The target is the molybdopterin synthase sulfur carrier subunit from Desulfitibacter: MSKARIKIKFFAVTAIEVGAKEKILTVSKDLNEALKEIEKIINWPLKSNLEKNRICLMLNGRAVKMPIEKRALVDGDVMALIPIMGGG

The starting binder is an antibody Fv, with heavy and light chains each numbered sequentially: VH: QVQLVESGGGLIQPGGSLRLSCAASGFTLSEYFMSWVRQAPGKGLEWVSVILPLGQTEYADSVKGRFTISRDNSKNTLYLQMNSLRAEDTAVYYCARHGFMPSGLGYWGQGTLVTVSS VL: QSALTQPPSASGSPGQSVTISCTGTSSEIGDDNVVSWYQQHPGKAPKLMIYEDSNRASGVPDRFSGSKSGNTASLTVSGLQAEDEADYYCSSYSFYTFIQVFGGGTKLTVL

The predicted pose of the binder on its target:
Amino acid sequence: MSKARIKIKFFAVTAIEVGAKEKILTVSKDLNEALKEIEKIINWPLKSNLEKNRICLMLNGRAVKMPIEKRALVDGDVMALIPIMGGG
Amino acid sequence: QVQLVESGGGLIQPGGSLRLSCAASGFTLSEYFMSWVRQAPGKGLEWVSVILPLGQTEYADSVKGRFTISRDNSKNTLYLQMNSLRAEDTAVYYCARHGFMPSGLGYWGQGTLVTVSS
Amino acid sequence: QSALTQPPSASGSPGQSVTISCTGTSSEIGDDNVVSWYQQHPGKAPKLMIYEDSNRASGVPDRFSGSKSGNTASLTVSGLQAEDEADYYCSSYSFYTFIQVFGGGTKLTVL
């Protein structure tokens, strides 16, 4: 299965809970599968927090919305997890 | 191609109201952090407000309670409603899209001038 | 209205290096804030040069570099050229509050 080498960055309380400010990961090019893989690697409830509007997940500056659209990741893509609204 | 075009500036008396518009093209406005930044003539940049993709808004203390940032996603347009205008609100107002990692203001319009004078 | 502290002016000769400082409190420039730098030529909108302390924006020459140490960020312009003469602004951005604070600006003169 095709993989992409991406960077994911964590900000504010998310960085504390994950225990890192960034990680470089090789994950599926399919965004939905990549998010499952990332969730396992960082051991943090990424999809739940995204569904509950507790984080804003940005891909190259563009917000990723639920339901997860079909999208291919490419090498060098950058994700950011940004906590919002006190966990809204 | 990303483009931002501000409009709605003009001359207004103190206490008046204006609504600024920022027409966006080349991207979906509601997917990005969007800010207003102003610059008084001969002065520096001052951040005014931001709206996040999920609709959260934040304001500089100097405008809080008087200005409201909003958007109309069907028109791909950002707004700044400015009420109770003061002479110190005189500035060129820029619309800006946050850039990569949504830090930094990567794309700017050319600005619209608001003059508040009696 | 808080503002980050920048020197009001800086100068250098063509080919030299100039460093512009940007200082804030620990809540303005620290571990939970990121610094950006903007260049503004007269009559033009600002242009993003550096984001997240040290990353060059797309199309920005590598003679522009940024750094942050403690509560001070720095923009260094090496190999100074005539077109680098402009106003430069730093800003800090908090991912906790989403508040952005600009510095007062530095007029860079190329001698």

The site centers on a hydrophobic strand surface formed by target Phe11, Met58, Val78 and Ile82, bordered by the charged Lys9, Lys21 and Arg62. All structures here are models, and all binding outcomes are predictions drawn from them, not measurements. Each trial edits the baseline, the best design so far.

## Trial 1: Heavy 31 and 56

With glutamine in place of heavy Glu31 (CDR-H1) and asparagine in place of heavy Gln56 (CDR-H2), predicted binding is essentially unaltered. Gln31 loses the salt bridge to target Arg62 but keeps its packing there and its backbone hydrogen bond to Ala63. The shorter Asn56 gives up packing and a hydrogen bond with target Met85. Both the salt bridge and the Met85 contacts appear dispensable.

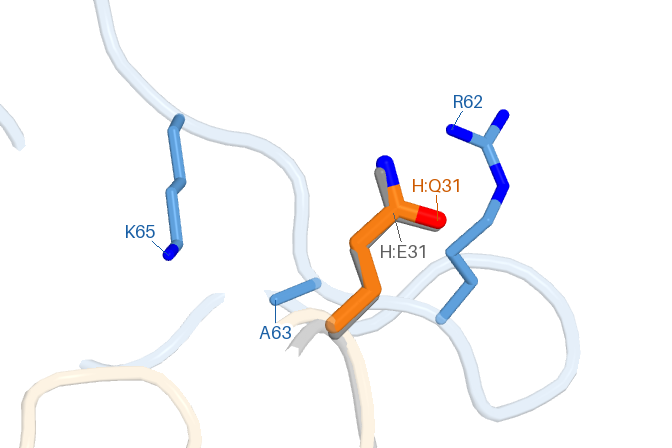
Glutamine in place of heavy Glu31 near target Arg62, Ala63 and Lys65, with the old side chain gray, the new one orange and target residues blue. Each close-up shows one of several predicted models, with close polar atoms joined by dashes; the text follows the consensus of the predictions, so the two can differ.

## Trial 2: Light 31

Serine in place of light Asp31 (CDR-L1) probably makes no real difference to predicted affinity. Aspartate forms a hydrogen bond involving backbone with target Lys21, which serine only grazes. That bond seems to contribute little.

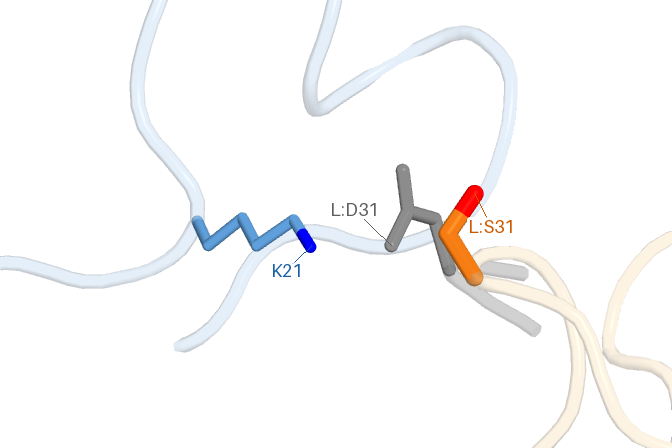
Serine in place of light Asp31, beside target Lys21.

## Trial 3: Light 52 and 96

For glutamine in place of light Glu52 (CDR-L2) and methionine in place of light Tyr96 (CDR-L3), the computed outcome is a large loss. No reliable pose emerges. The edits remove the charge that pairs with target Lys9 and the ring that rests on Ala12 and Val13; either could be responsible.

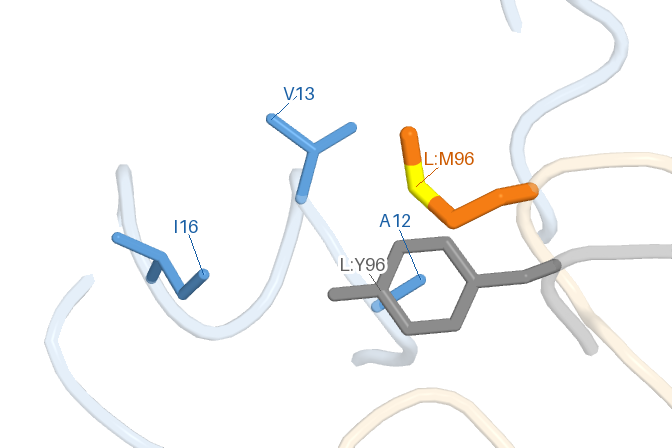
Methionine in place of light Tyr96, near target Ala12, Val13 and Ile16.

## Trial 4: Heavy 31 and 33

With glutamine in place of heavy Glu31 and lysine in place of heavy Phe33 (CDR-H1), the binder is predicted to fall far below the baseline. Its placement becomes uncertain. Since Gln31 is tolerated in trial 1, suspicion falls on Lys33, which substitutes a charge for an aromatic ring lying against hydrophobic target Met58.

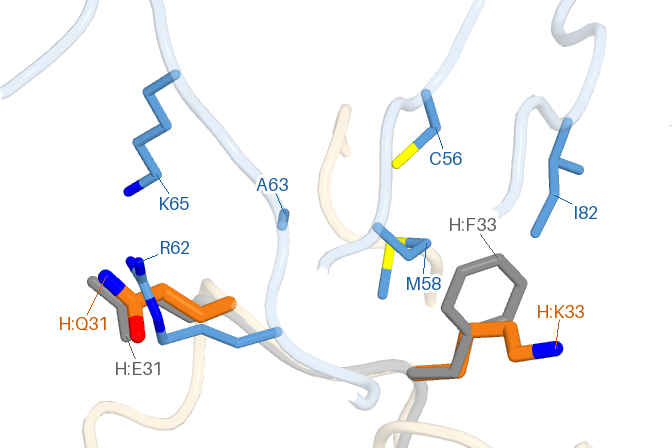
Glutamine in place of heavy Glu31 and lysine in place of heavy Phe33, overlaid on the baseline pose near target Met58, Arg62 and Ile82.

## Trial 5: Heavy 53

Tyrosine in place of heavy Pro53 (CDR-H2) gives a large predicted loss relative to the baseline. Proline nestles against target Cys56, Met58 and Ala63, whereas the variant finds no convincing pose. Tyrosine is probably too bulky, and the loop may also need proline's rigidity.

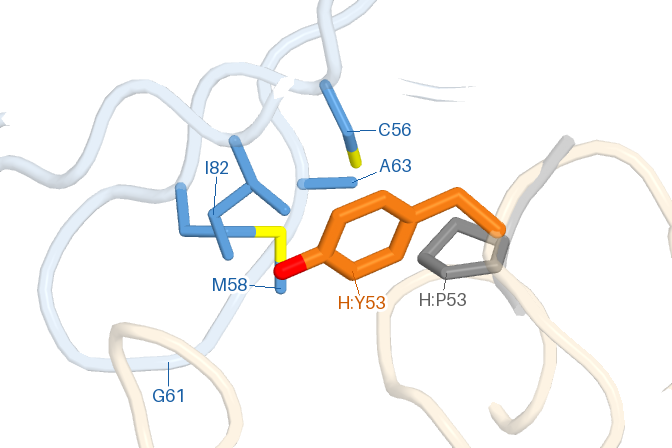
Tyrosine in place of heavy Pro53, overlaid on the baseline pose near target Cys56, Met58 and Ala63.

## Trial 6: Heavy 56 and light 55

With glutamate in place of heavy Gln56 and lysine in place of light Asn55 (CDR-L2), modeled binding is sharply reduced. The complex cannot be placed reliably. Glutamate cannot donate a hydrogen bond to the backbone of target Met85 as glutamine can, but trial 1 loses that bond harmlessly. Asn55 has no steady target contact. One of the new charges may be unwelcome, though the contacts do not say which.

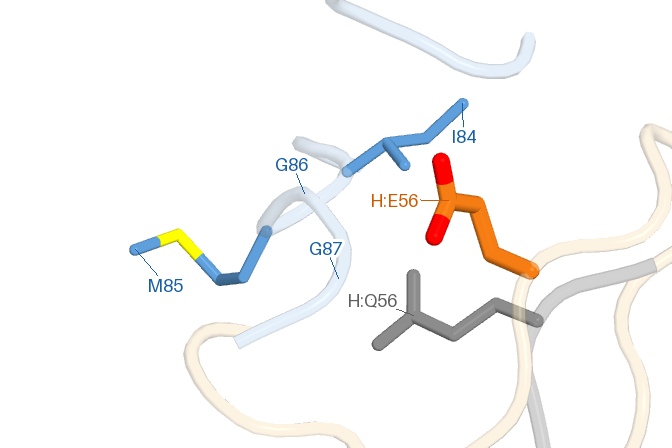
Glutamate in place of heavy Gln56, near target Ile84, Met85 and Gly86.

## Trial 7: Heavy 54

Lysine in place of heavy Leu54 (CDR-H2) likely leaves computed affinity about the same. Like leucine, it packs against target Asn53 and Ile84, and it adds hydrogen bonds to Asn53 and the Leu50 backbone. Such bonds may merely replace those made with water.

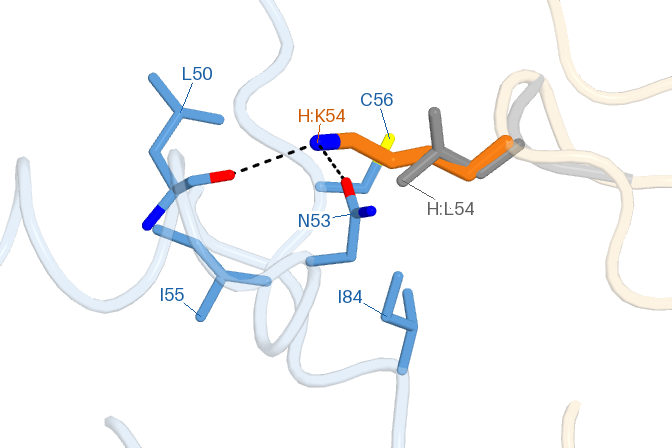
Lysine in place of heavy Leu54, among target Leu50, Asn53 and Ile84.

## Trial 8: Heavy 30

For glycine in place of heavy Ser30 (CDR-H1), the predicted outcome is a wash. Both residues only brush target Lys65, so removing the side chain sacrifices little.

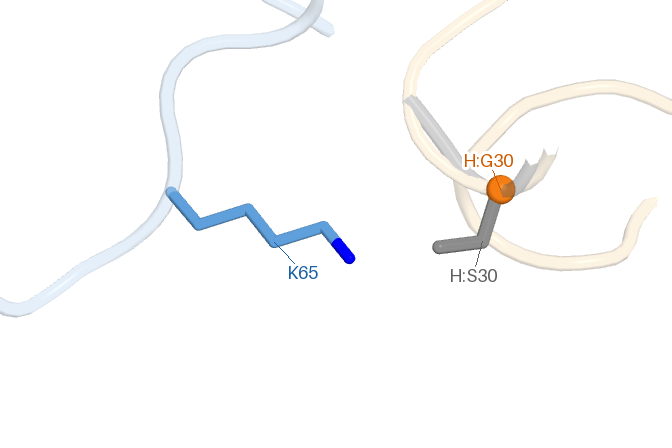
Glycine in place of heavy Ser30, near target Lys65.

## Trial 9: Light 95

With arginine in place of light Phe95 (CDR-L3), the binder badly underperforms the baseline in prediction. Phenylalanine lies against target Phe11 and Ile82, while arginine yields no dependable pose. This nonpolar patch probably cannot compensate for burying a charge.

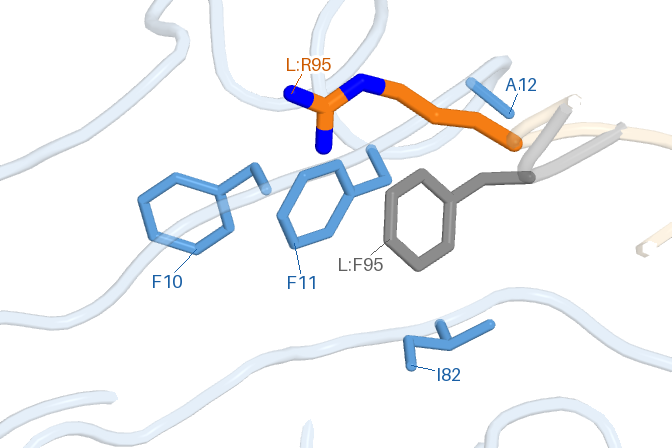
Arginine in place of light Phe95, overlaid on the baseline pose near target Phe11, Ala12 and Ile82.

## Trial 10: Light 34

Tyrosine in place of light Val34 (CDR-L1) gives a predicted gain over the baseline. Valine makes no steady contact, but tyrosine reaches target Phe11, and this added aromatic packing plausibly explains the gain. Meanwhile, heavy Gln56 trades its hydrogen bond to target Met85 for packing on Ile84. Tyr34 is carried forward in the new baseline.

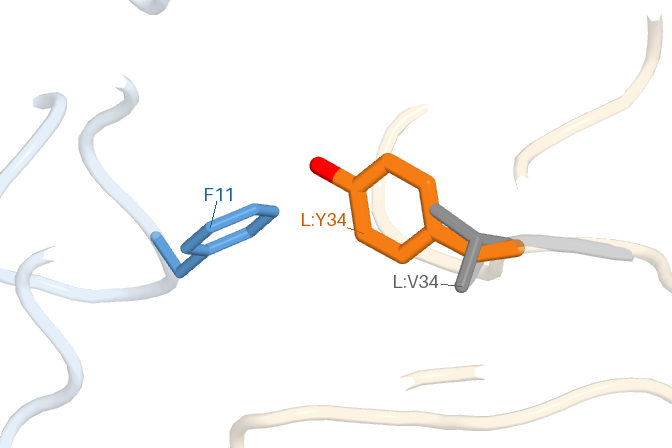
Tyrosine in place of light Val34, beside target Phe11.

## Trial 11: Heavy 56 and 102

With asparagine in place of heavy Gln56 and leucine in place of heavy Pro102 (CDR-H3), predicted binding is greatly reduced. Asn56 loosens the contact with target Ile84. Pro102 only skims target Met58 and Ile82 in this baseline, whereas leucine packs against both, plus Phe11 and Gly61. However, heavy Pro53 leaves target Cys56, heavy Met101 leaves target Phe11, and light Glu52 approaches the like charge of target Glu22. Local gains seem to come at the neighbors' expense.

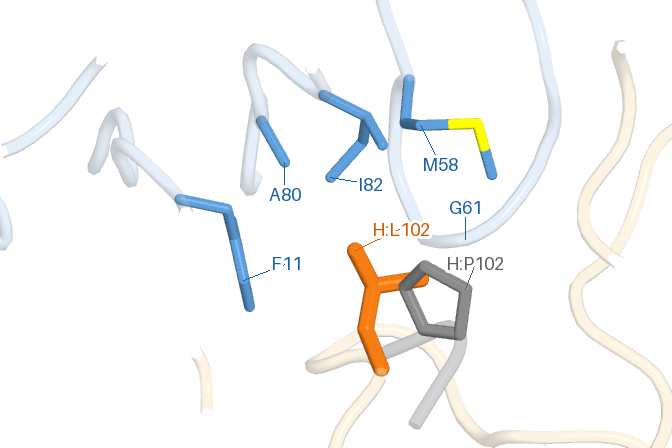
Leucine in place of heavy Pro102, among target Phe11, Met58, Gly61 and Ile82.

## Trial 12: Heavy 56 and light 28

Asparagine in place of heavy Gln56, with aspartate in place of light Glu28 (CDR-L1), probably changes predicted affinity very little. Asn56 again retains only a glancing contact with target Ile84, and neither acid at light 28 steadily engages the target.

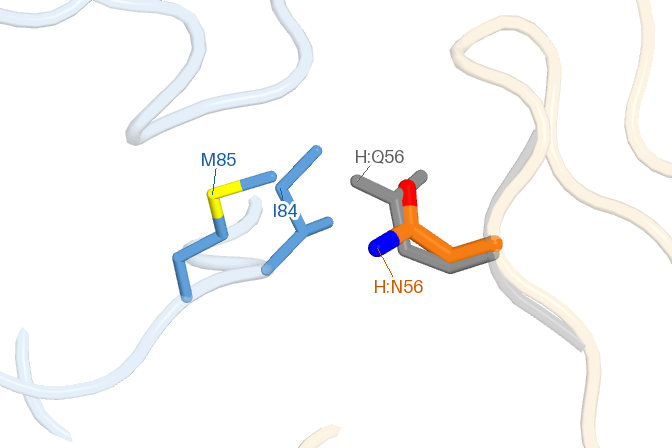
Asparagine in place of heavy Gln56, near target Ile84 and Met85.

## Trial 13: Heavy 52 and 53

For isoleucine in place of heavy Leu52 (CDR-H2) and tyrosine in place of heavy Pro53, the computed outcome is a heavy loss. No trustworthy pose remains. Leu52 only grazes target Ile84, and Tyr53 alone has the same effect in trial 5. Isoleucine offers no rescue, but its own effect is unknown.

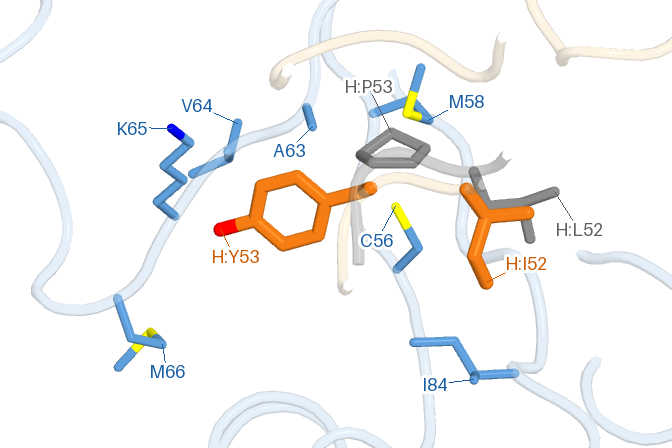
Isoleucine in place of heavy Leu52 and tyrosine in place of heavy Pro53, near target Cys56, Met58, Ala63 and Ile84.

## Trial 14: Heavy 102

With only leucine in place of heavy Pro102, the binder is expected to trail the baseline widely. Leucine packs against target Phe11, Met58 and Gly61, but the pose shifts, and heavy Pro53 and Leu54 lose their packing on target Cys56 and Asn53, respectively. This edit is enough to account for the loss in trial 11. Proline probably preserves a loop shape and spacing that suit the surrounding interface.

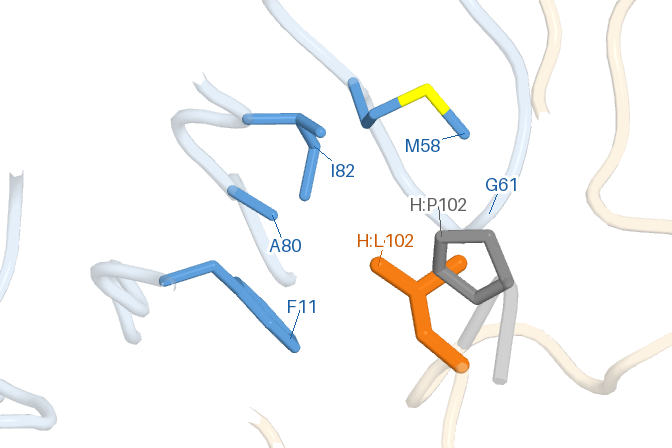
Leucine in place of heavy Pro102, near target Phe11, Met58 and Gly61.

## Trial 15: Heavy 31 and light 98

Isoleucine in place of heavy Glu31 and methionine in place of light Phe98 (CDR-L3) give a steep predicted loss. The model settles on no firm pose. Isoleucine removes the polar partner of target Arg62, while methionine replaces a rigid ring on target Ile82 with a flexible chain. Trial 1 suggests that the lost salt bridge alone is not the cause, but the two edits cannot be separated.

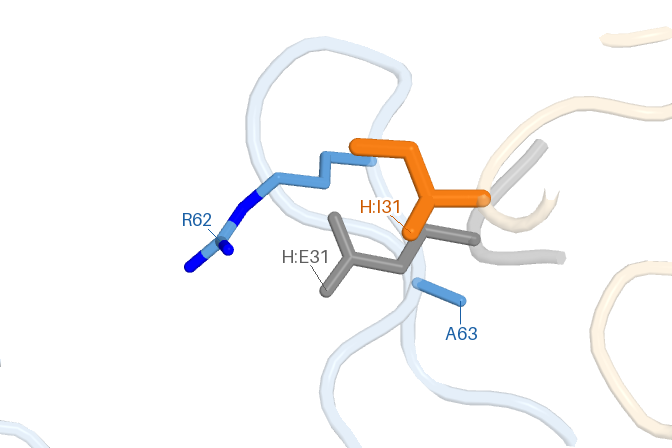
Isoleucine in place of heavy Glu31, beside target Arg62 and Ala63.

## Trial 16: Heavy 56 and light 100

With asparagine in place of heavy Gln56 and methionine in place of light Gln100 (CDR-L3), predicted binding is enhanced. Asn56 reduces packing on target Ile84 to a light touch, and neither residue at light 100 makes steady target contact, so the contacts do not explain the gain. Asn56 brings no benefit in trials 1 and 12, hinting at an indirect role for Met100, but Met100 is never tested alone. Both edits are kept.

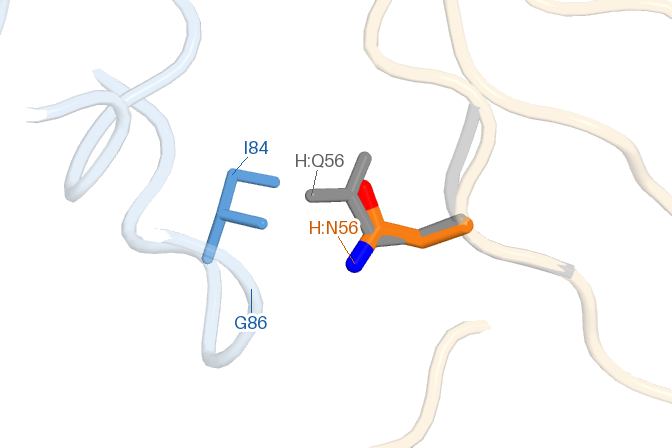
Asparagine in place of heavy Gln56, near target Ile84 and Gly86.

## What the target wants

The best design carries light Tyr34, light Met100 and heavy Asn56, and is predicted to bind far better than the start, with a confidently modeled interface: VH: QVQLVESGGGLIQPGGSLRLSCAASGFTLSEYFMSWVRQAPGKGLEWVSVILPLGNTEYADSVKGRFTISRDNSKNTLYLQMNSLRAEDTAVYYCARHGFMPSGLGYWGQGTLVTVSS VL: QSALTQPPSASGSPGQSVTISCTGTSSEIGDDNYVSWYQQHPGKAPKLMIYEDSNRASGVPDRFSGSKSGNTASLTVSGLQAEDEADYYCSSYSFYTFIMVFGGGTKLTVL

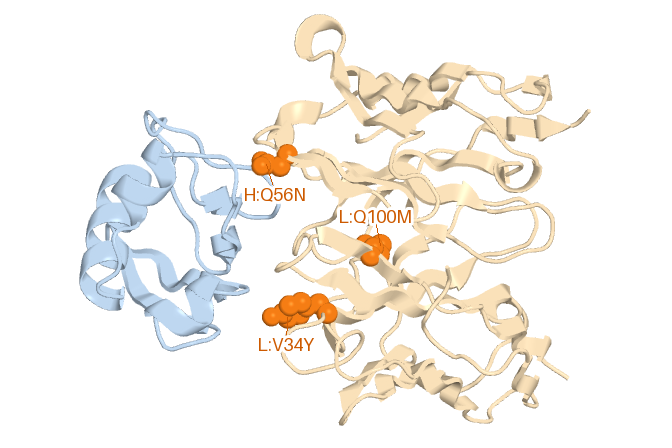
The final complex, with the target pale blue, the binder pale orange and the side chains that differ from the start as orange spheres.

The predictions favor aromatic cover for the target's hydrophobic surface: light Tyr34 and Phe95 on target Phe11, and heavy Phe33 on target Met58, with both phenylalanines also reaching Ile82. Heavy Phe100 and Met101 extend the nonpolar cover to target Val78, though neither is varied. Compact prolines are preferred at heavy 53 and 102.

Light Glu52, paired with target Lys9, and the rings of light Tyr96 and Phe98, on target Ala12 and Ile82, are prudent to keep, although each is changed only alongside another edit. The rim is more forgiving, accepting glycine at heavy 30, glutamine at heavy 31, lysine at heavy 54 and serine at light 31.

The predictions argue against placing charges on the hydrophobic surface or bulkier residues at the two prolines. They favor added packing where, as at light 34, it leaves the surrounding fit largely intact.